The target is an anti-sigma factor antagonist from Pseudonocardiaceae.

Target sequence: MRPGRVGTRGGVKPVEVVWADGYTVHVAVAGELNLATGDVVLRKLSSLVDRGYVHLVIDASKVSFCDSSGLGALLRARARASAVAGDLTIRSASPQLRRVLEIAGIQKLLLS

Starting minibinder: MDVEDLTFEEALEIYRKFPGFSFSDFLEYREDFLKSRGIPRPEYESVDSVDRSFNESFRLMLEFPRENPGVSGEFLEEVLLYLKLFLLFIRQ

The two are predicted to dock like this:
């Protein structure tokens, strides 16, 4: 028996493209945003910008935790999009993520 | 080594050993610190403005023990590490 696909936790992805149209891509970010997953998220978002999706729309409604590395990843992804005259916005934020953004005073920069 | 002079890899190595301080706790400490000193929080217009504001907080908190020698240094040292790490993360 080979539990490969079933046993690999394929349903737990920190970042996933949901839908794209023109220069805009809609991306779901889920789970904990920490050192390891933040790097994965940043690399994926940067890749999308490199491919011409300059408007990144994030659904972060399922983010359960965010630390300094996670917030740093989101800010760097936004800076990357801004460098090509695009943007990054969070359409939906979990209560946990929204709390972090509001305490940091960054909610107006990132939330739509 | 002095927290001010940490490189990203050095700060990250320390972070991996002592991950117990909550990011929310750090952010609340910073907010309370700024309020106590009458420093208004600006509206952030860019990642650069976030960098400048958090860097100012880092500089002010470095001076705090000299102005208040009776205050706990252990908690402040953790906040300074978190500020440094955050600044290094957004600068990567």
């Amino acid at each position: 028996m080979r539990p490969g696909r079933v046993g690999t936790r394929g349903g737990v992805k920190p970042v996933e493209v949901v839908w794209a149209d023109g220069y805009t891509v809609h991306v779901a970010v889920a789970g904990e945003l920490n050192l390891a997953t933040g790097d994965v998220v940043l690399r994926k978002l940067s890749s999308l910008v490199d491919r011409g999706y300059v408007h990144l729309v994030i659904d972060a409604s399922k983010v359960s935790f965010c630390d300094s590395s996670g917030l740093g990843a989101l800010l760097r992804a936004r800076a990357r999009a801004s460098a090509v005259a695009g943007d990054l916005t969070i359409r939906s934020a979990s209560p946990q993520l929204r709390r972090v953004l509001e305490i940091a005073g960054i909610q107006k920069l990132l939330l739509s | 080594m002095d927290v001010e002079d940490l490189t990203f890899e050095e700060a990250l190595e320390i972070y991996r050993k002592f991950p117990g301080f909550s990011f929310s706790d750090f952010l609340e400490y910073r907010e309370d610190f700024l309020k106590s000193r009458g420093i208004p929080r600006p509206e952030y217009e860019s990642v650069d403005s976030v960098d400048r504001s958090f860097n100012e907080s880092f500089r002010l908190m470095l001076e705090f023990p000299r102005e208040n020698p009776g205050v706990s240094g252990e908690f402040l040292e953790e906040v300074l590490l978190y500020l440094k790490l955050f600044l290094l993360f957004i600068r990567q």

All structures and outcomes described here were predicted by computer rather than measured.

Trial 1, F23W+F86T, changed two binder phenylalanines: F23 (helix 2) lay against target D67, S68, L71 and V100, and F86 (helix 4) against S68, L71 and L75. With these swaps applied, predicted binding was greatly reduced. No reliable bound arrangement emerged. Enlarging one ring and removing the other may have spoiled the fit around target L71.

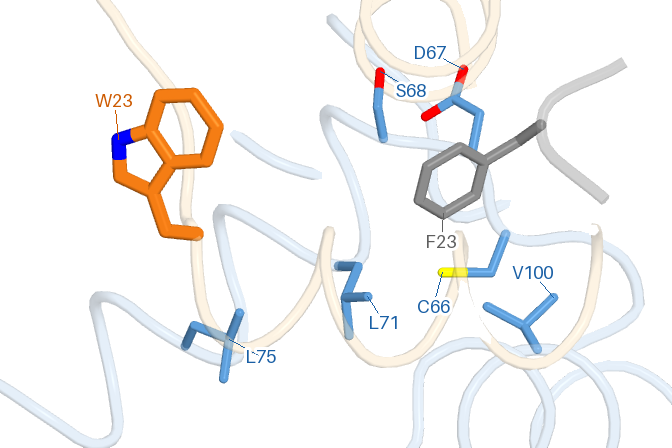
F23W overlaid on the earlier pose near target L71 and V100, with the old side chain gray, the new one orange and target residues blue. The close-ups each come from a single predicted structure, whose polar contacts are dashed; the text follows the consensus of the predictions, so the two can differ.

Trial 2, E31D+F86K, shortened E31 (helix 2), which grazed target I103, and again replaced F86. This binder was expected to bind far less tightly. It could not be placed with confidence, plausibly because lysine brought a charge against the target's leucines.

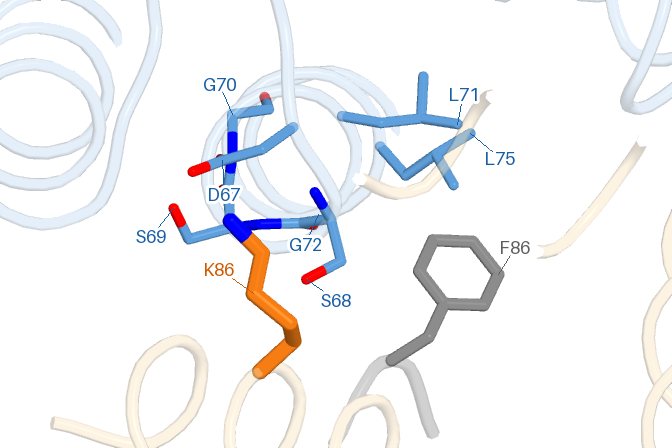
F86K overlaid on the earlier pose near target S68, L71 and L75.

Trial 3, Y15K+Y82E, replaced Y15 (helix 1), hydrogen-bonded to target D67, and Y82 (helix 4), which had no consistent partner. The binding outlook was predicted to be positive, and this became the current lead. K15 made no lasting contact and E82 only brushed target S68, so the contacts did not explain the gain.

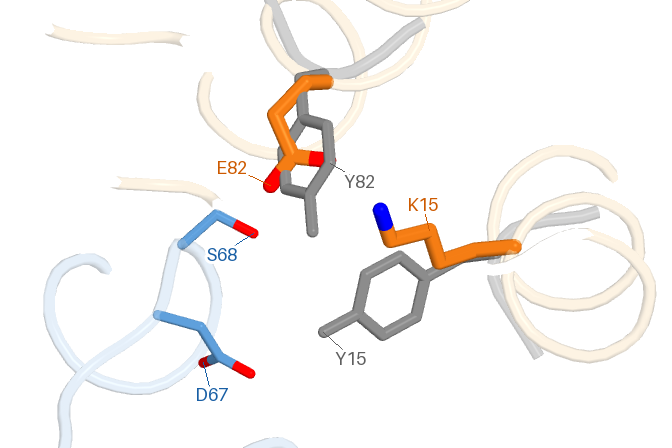
Y15K+Y82E with target D67 and S68.

Trial 4, P42K+S49D, altered a loop proline and a helix 3 serine, neither in regular contact with the target. It gave a much worse predicted binder. K42 skimmed target G105 and binder E43 gained target Q107 and K108, but binder R41 lost target E102 and G105, and binder Y44 lost target I106. Removing the rigid proline may have reshaped the loop.

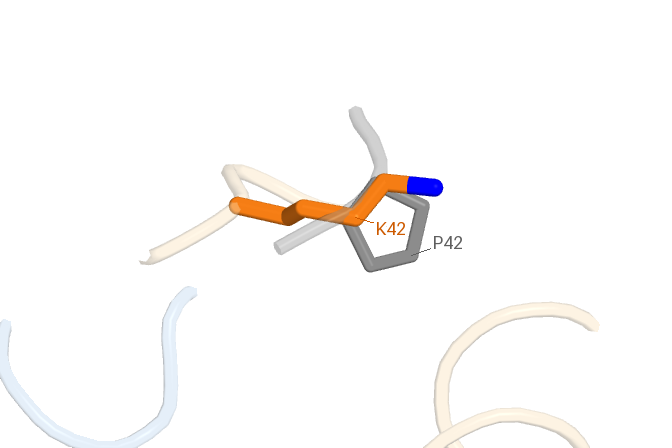
P42K, with the old binder overlaid on the new pose.

Trial 5, F54M+I90L, changed F54 (helix 3), lightly touching target A104, and I90 (helix 4), resting on target L75. The modelled interface was worse than the current lead's. Both contacts survived, leaving the cause unclear.

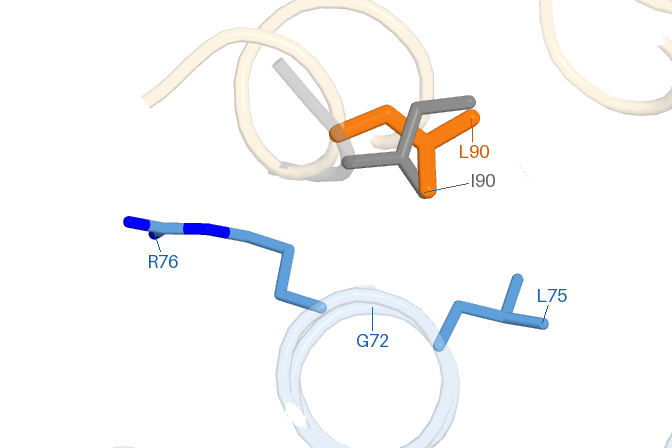
I90L near target G72, L75 and R76.

Trial 6 was L27F+R41L. L27 (helix 2) nestled against target V100, I103 and A104, while the loop's R41 touched target G105 and hydrogen-bonded to the E102 backbone. With these swaps, computed binding fell sharply. F27 traded target V100 for L71, helix 4 contacts shifted, and L41 lost its hold. The larger ring, the lost arginine or both could have been responsible.

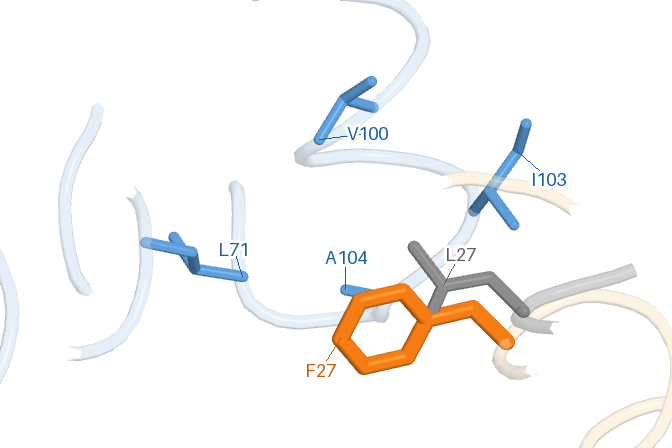
L27F among target L71, V100, I103 and A104.

Trial 7, L27I+E28D, changed the same leucine and its neighbour E28, which leaned on target I103. The binder was predicted to bind much less tightly. I27 lost target V100, D28 scarcely reached I103, and binder F89 left target L35 and S68. Both replacements for L27 gave up V100, suggesting that leucine's shape suited this patch.

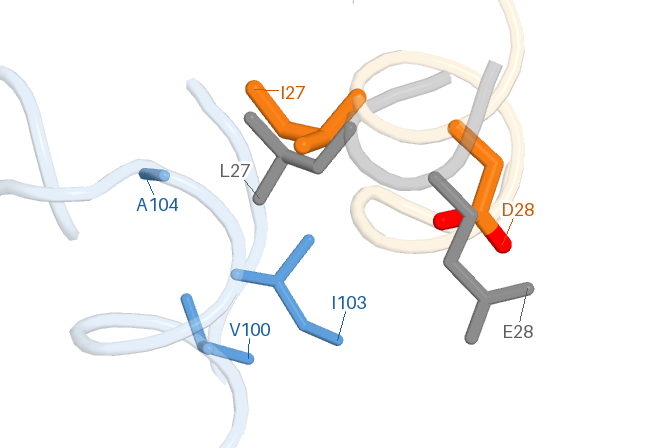
L27I+E28D beside target V100, I103 and A104.

Trial 8, E28A+F54W, trimmed the glutamate on target I103 and enlarged the ring grazing target A104. The computed outlook was strongly negative. W54 settled against A104, but A28 hardly met I103, and binder E82 came close to target D67. Lost packing and repulsion between these acids may have outweighed any gain.

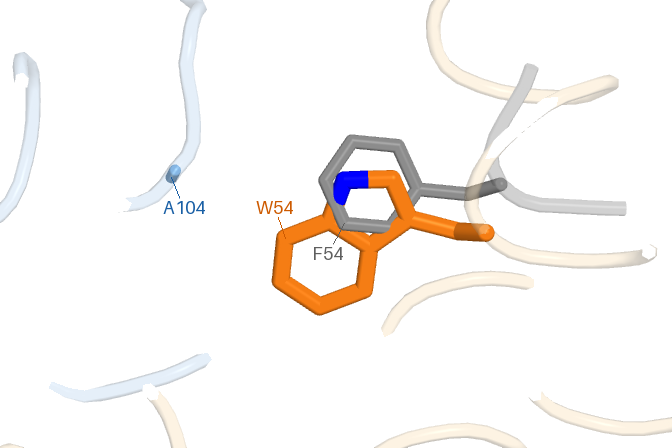
F54W beside target A104.

Trial 9 was F89T+Q92Y. F89 (helix 4) covered target L35, S68 and S69, and the terminal Q92 held target R76 through packing and a backbone hydrogen bond. The prediction was a worse binder. Y92 kept both interactions, while T89 touched only target S69 and G72, so the smaller side chain probably surrendered more than it recovered.

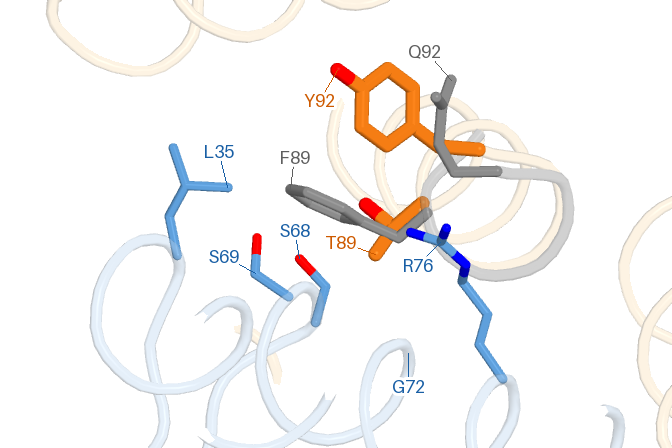
F89T+Q92Y near target L35, S68, S69 and R76.

Trial 10, V47Y+I90Y, replaced V47 (helix 3), against target L75 and A79, and I90, also against L75. The modelled interface fell far below the current lead's. No dependable complex was found; two tyrosines may have been too bulky around L75.

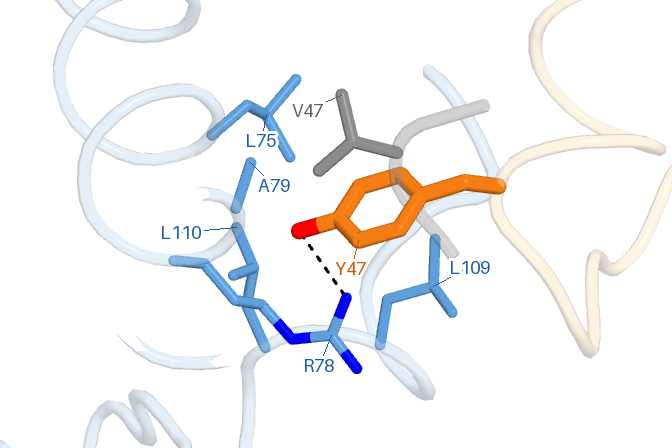
V47Y near target L75, A79 and L109.

Trial 11, E28S+I90W, revisited the side chains on target I103 and L75. With both applied, expected binding was much reduced. S28 only grazed I103, and W90 lay on target R76 instead of L75. Every shorter residue at 28 had loosened the I103 contact, hinting that length mattered, though none was tested alone.

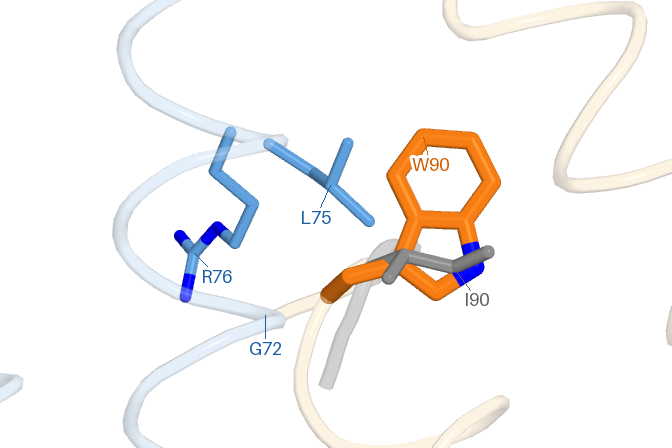
I90W beside target G72, L75 and R76.

Trial 12, L12K+F86D, put charges in place of L12 (helix 1), on target L35, and F86, on target S68, L71 and L75. This design was predicted to bind far more weakly. Its position on the target was uncertain, consistent with the cost of burying charges against leucines.

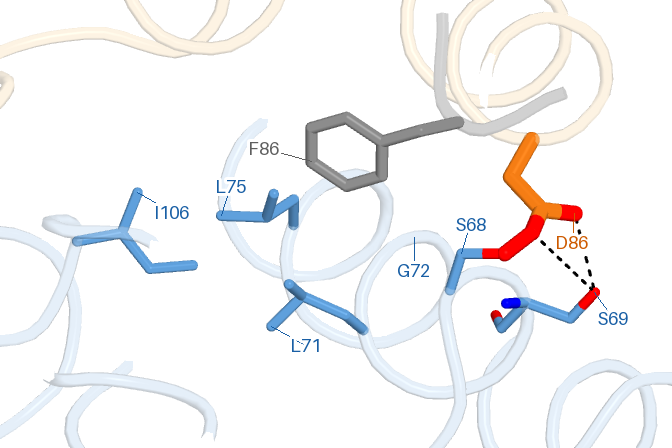
F86D near target L71, L75 and I106.

Trial 13, F86Y+F89A, altered both helix 4 rings touching target S68. The predicted outlook was very poor. No trustworthy pose emerged. The added hydroxyl may have suited the nonpolar site badly, but the loss of F89's ring could also have contributed.

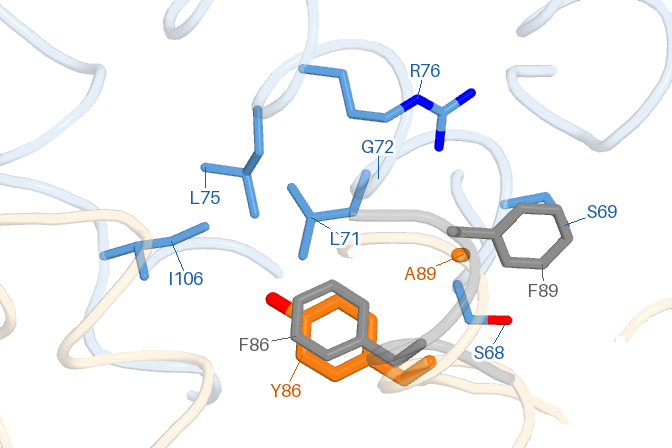
F86Y+F89A near target S68, S69, L71 and L75.

Trial 14, F23H+R41K, changed the ring on target L71 and V100 and the arginine on target E102 and G105. It yielded a far worse modelled binder. The bound arrangement was unresolved, perhaps because histidine was too polar for that hydrophobic patch.

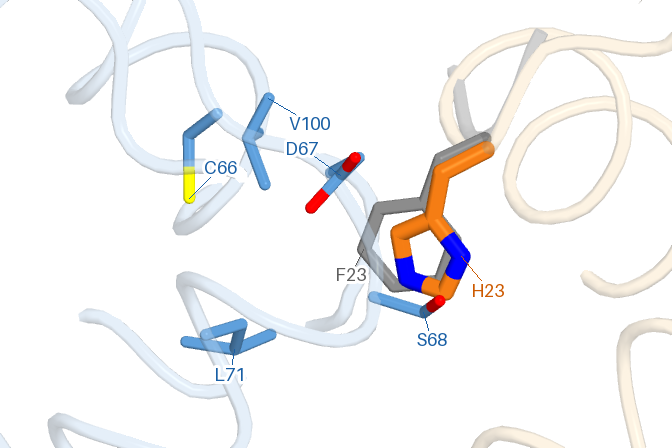
F23H overlaid on the earlier pose near target D67, L71 and V100.

Trial 15, R16L+R41M, replaced R16 (helix 1), which had no stable target contact, along with that same loop arginine. The computed interface was poorer than the current lead's. L16 stayed uninvolved, and M41 kept target G105 but lacked the hydrogen bond to E102, a possible source of the loss.

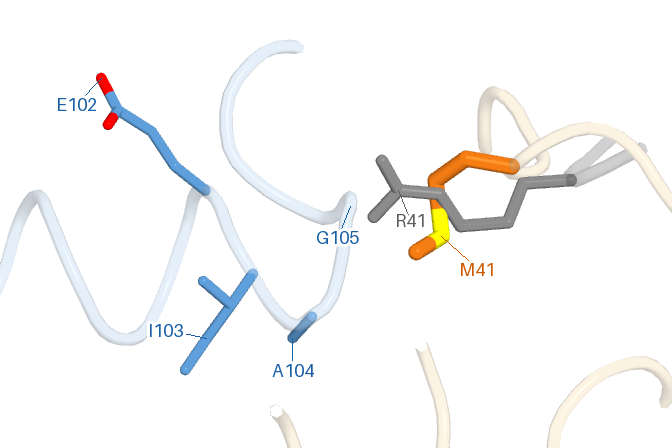
R41M beside target E102 through G105.

Trial 16, E45N+E82T, neutralized E45 in the loop, which brushed target L109, and E82, which brushed target S68. With these swaps, predicted binding was reduced. N45 still brushed L109, while T82 lost its contact. Such faint contacts explained little, though the lost charges may have mattered.

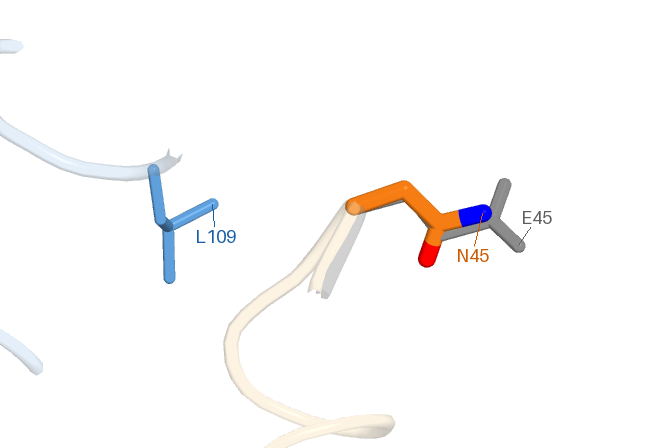
E45N near target L109.

Trial 17, E45M+Q92K, changed the same loop glutamate and the glutamine on target R76. The binder was expected to hold the target much less tightly. M45 still grazed target L109, K92 kept the backbone bond but no longer lay against R76, and binder R41 lost target G105. Repulsion between lysine and arginine was one possible cause.

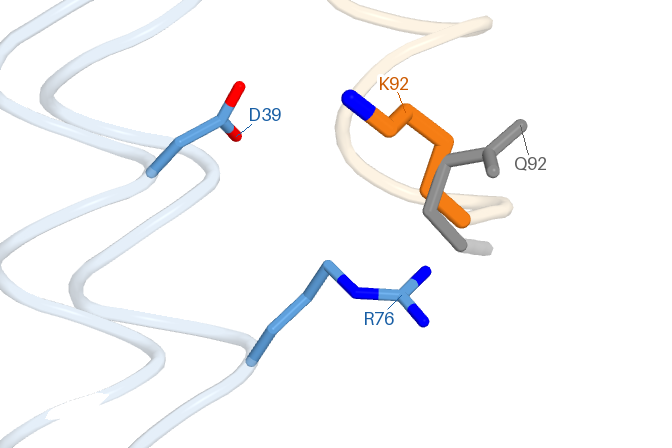
Q92K with target D39 and R76.

Trial 18, L12I+R41K, made conservative swaps opposite target L35 and target E102 and G105. The computed outlook was about neutral, and the current lead stayed. I12 retained L35, and K41 lightly touched target E102, I103 and G105. The hydrogen bond thus seemed dispensable when the charge remained, which made F23H the likelier problem in trial 14.

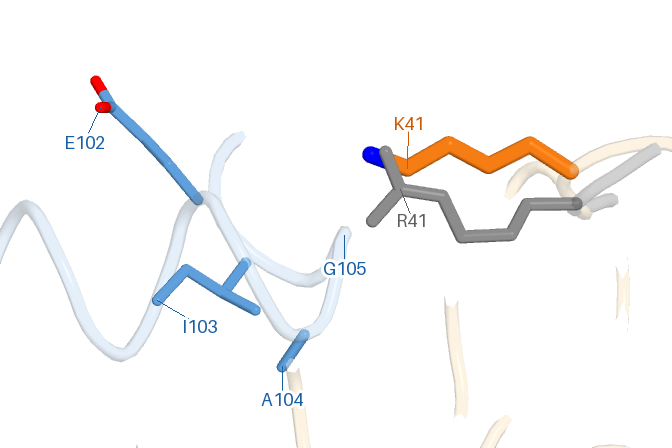
R41K beside target E102 through G105.

Trial 19, V50I+F89E, changed V50 (helix 3), against target I106, and F89, against target L35, S68 and S69. The result was a better predicted binder, which became the current lead. I50 reached target L109 as well as I106. E89 lay against target S68 and S69, hydrogen-bonded to S69, and made a salt bridge and a backbone hydrogen bond with target R76. Loop contacts also shifted, with binder R41 moving onto target I103. Added hydrophobic packing and a well-partnered charge may both have helped, but neither swap was isolated.

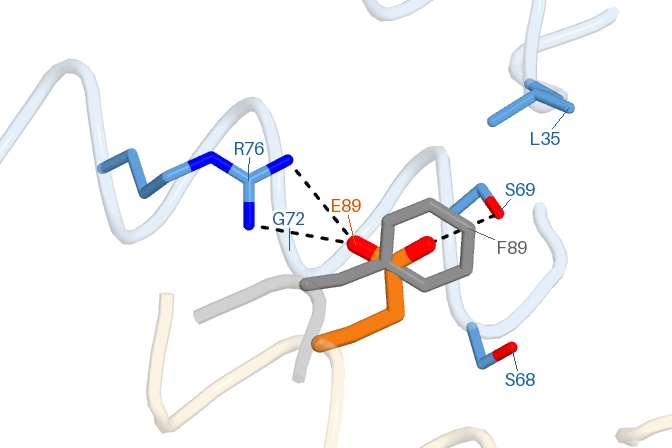
F89E near target L35, S68, S69 and R76.

The best design carried Y15K+V50I+Y82E+F89E and was predicted to be far better than the start, with a confidently modelled interface.

Final sequence: MDVEDLTFEEALEIKRKFPGFSFSDFLEYREDFLKSRGIPRPEYESVDSIDRSFNESFRLMLEFPRENPGVSGEFLEEVLLELKLFLLEIRQ

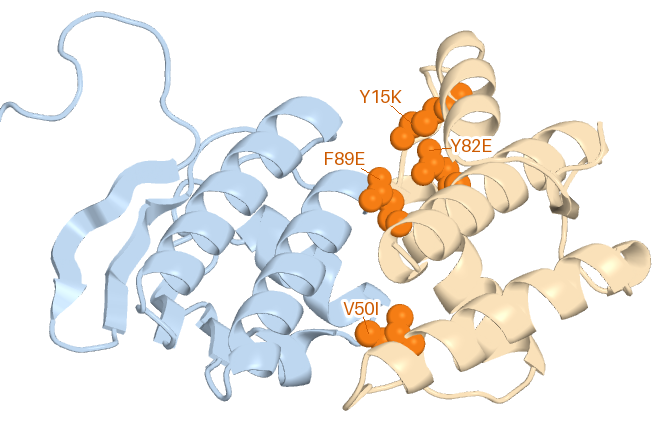
The final complex, with the target pale blue, the binder pale orange and side chains that differ from the start as orange spheres.

The predictions favored a closely fitted hydrophobic centre: phenylalanines at binder positions 23 and 86 around target L71, and leucine at 27 on target V100, I103 and A104. Around it, they favored isoleucine at 50 toward target I106 and L109, together with glutamate at 89 toward target S69 and R76. They also favored keeping a positive residue at 41, glutamine at 92, and the loop glutamates at 43 and 45, which ended up paired with target K108.

Because swaps came in pairs, the warnings are inferences. The predictions argued against charged or more polar residues at 23 and 86, bulky aromatics at 47 and 90, shorter side chains at 28, replacing the proline at 42, and a positive charge beside target R76.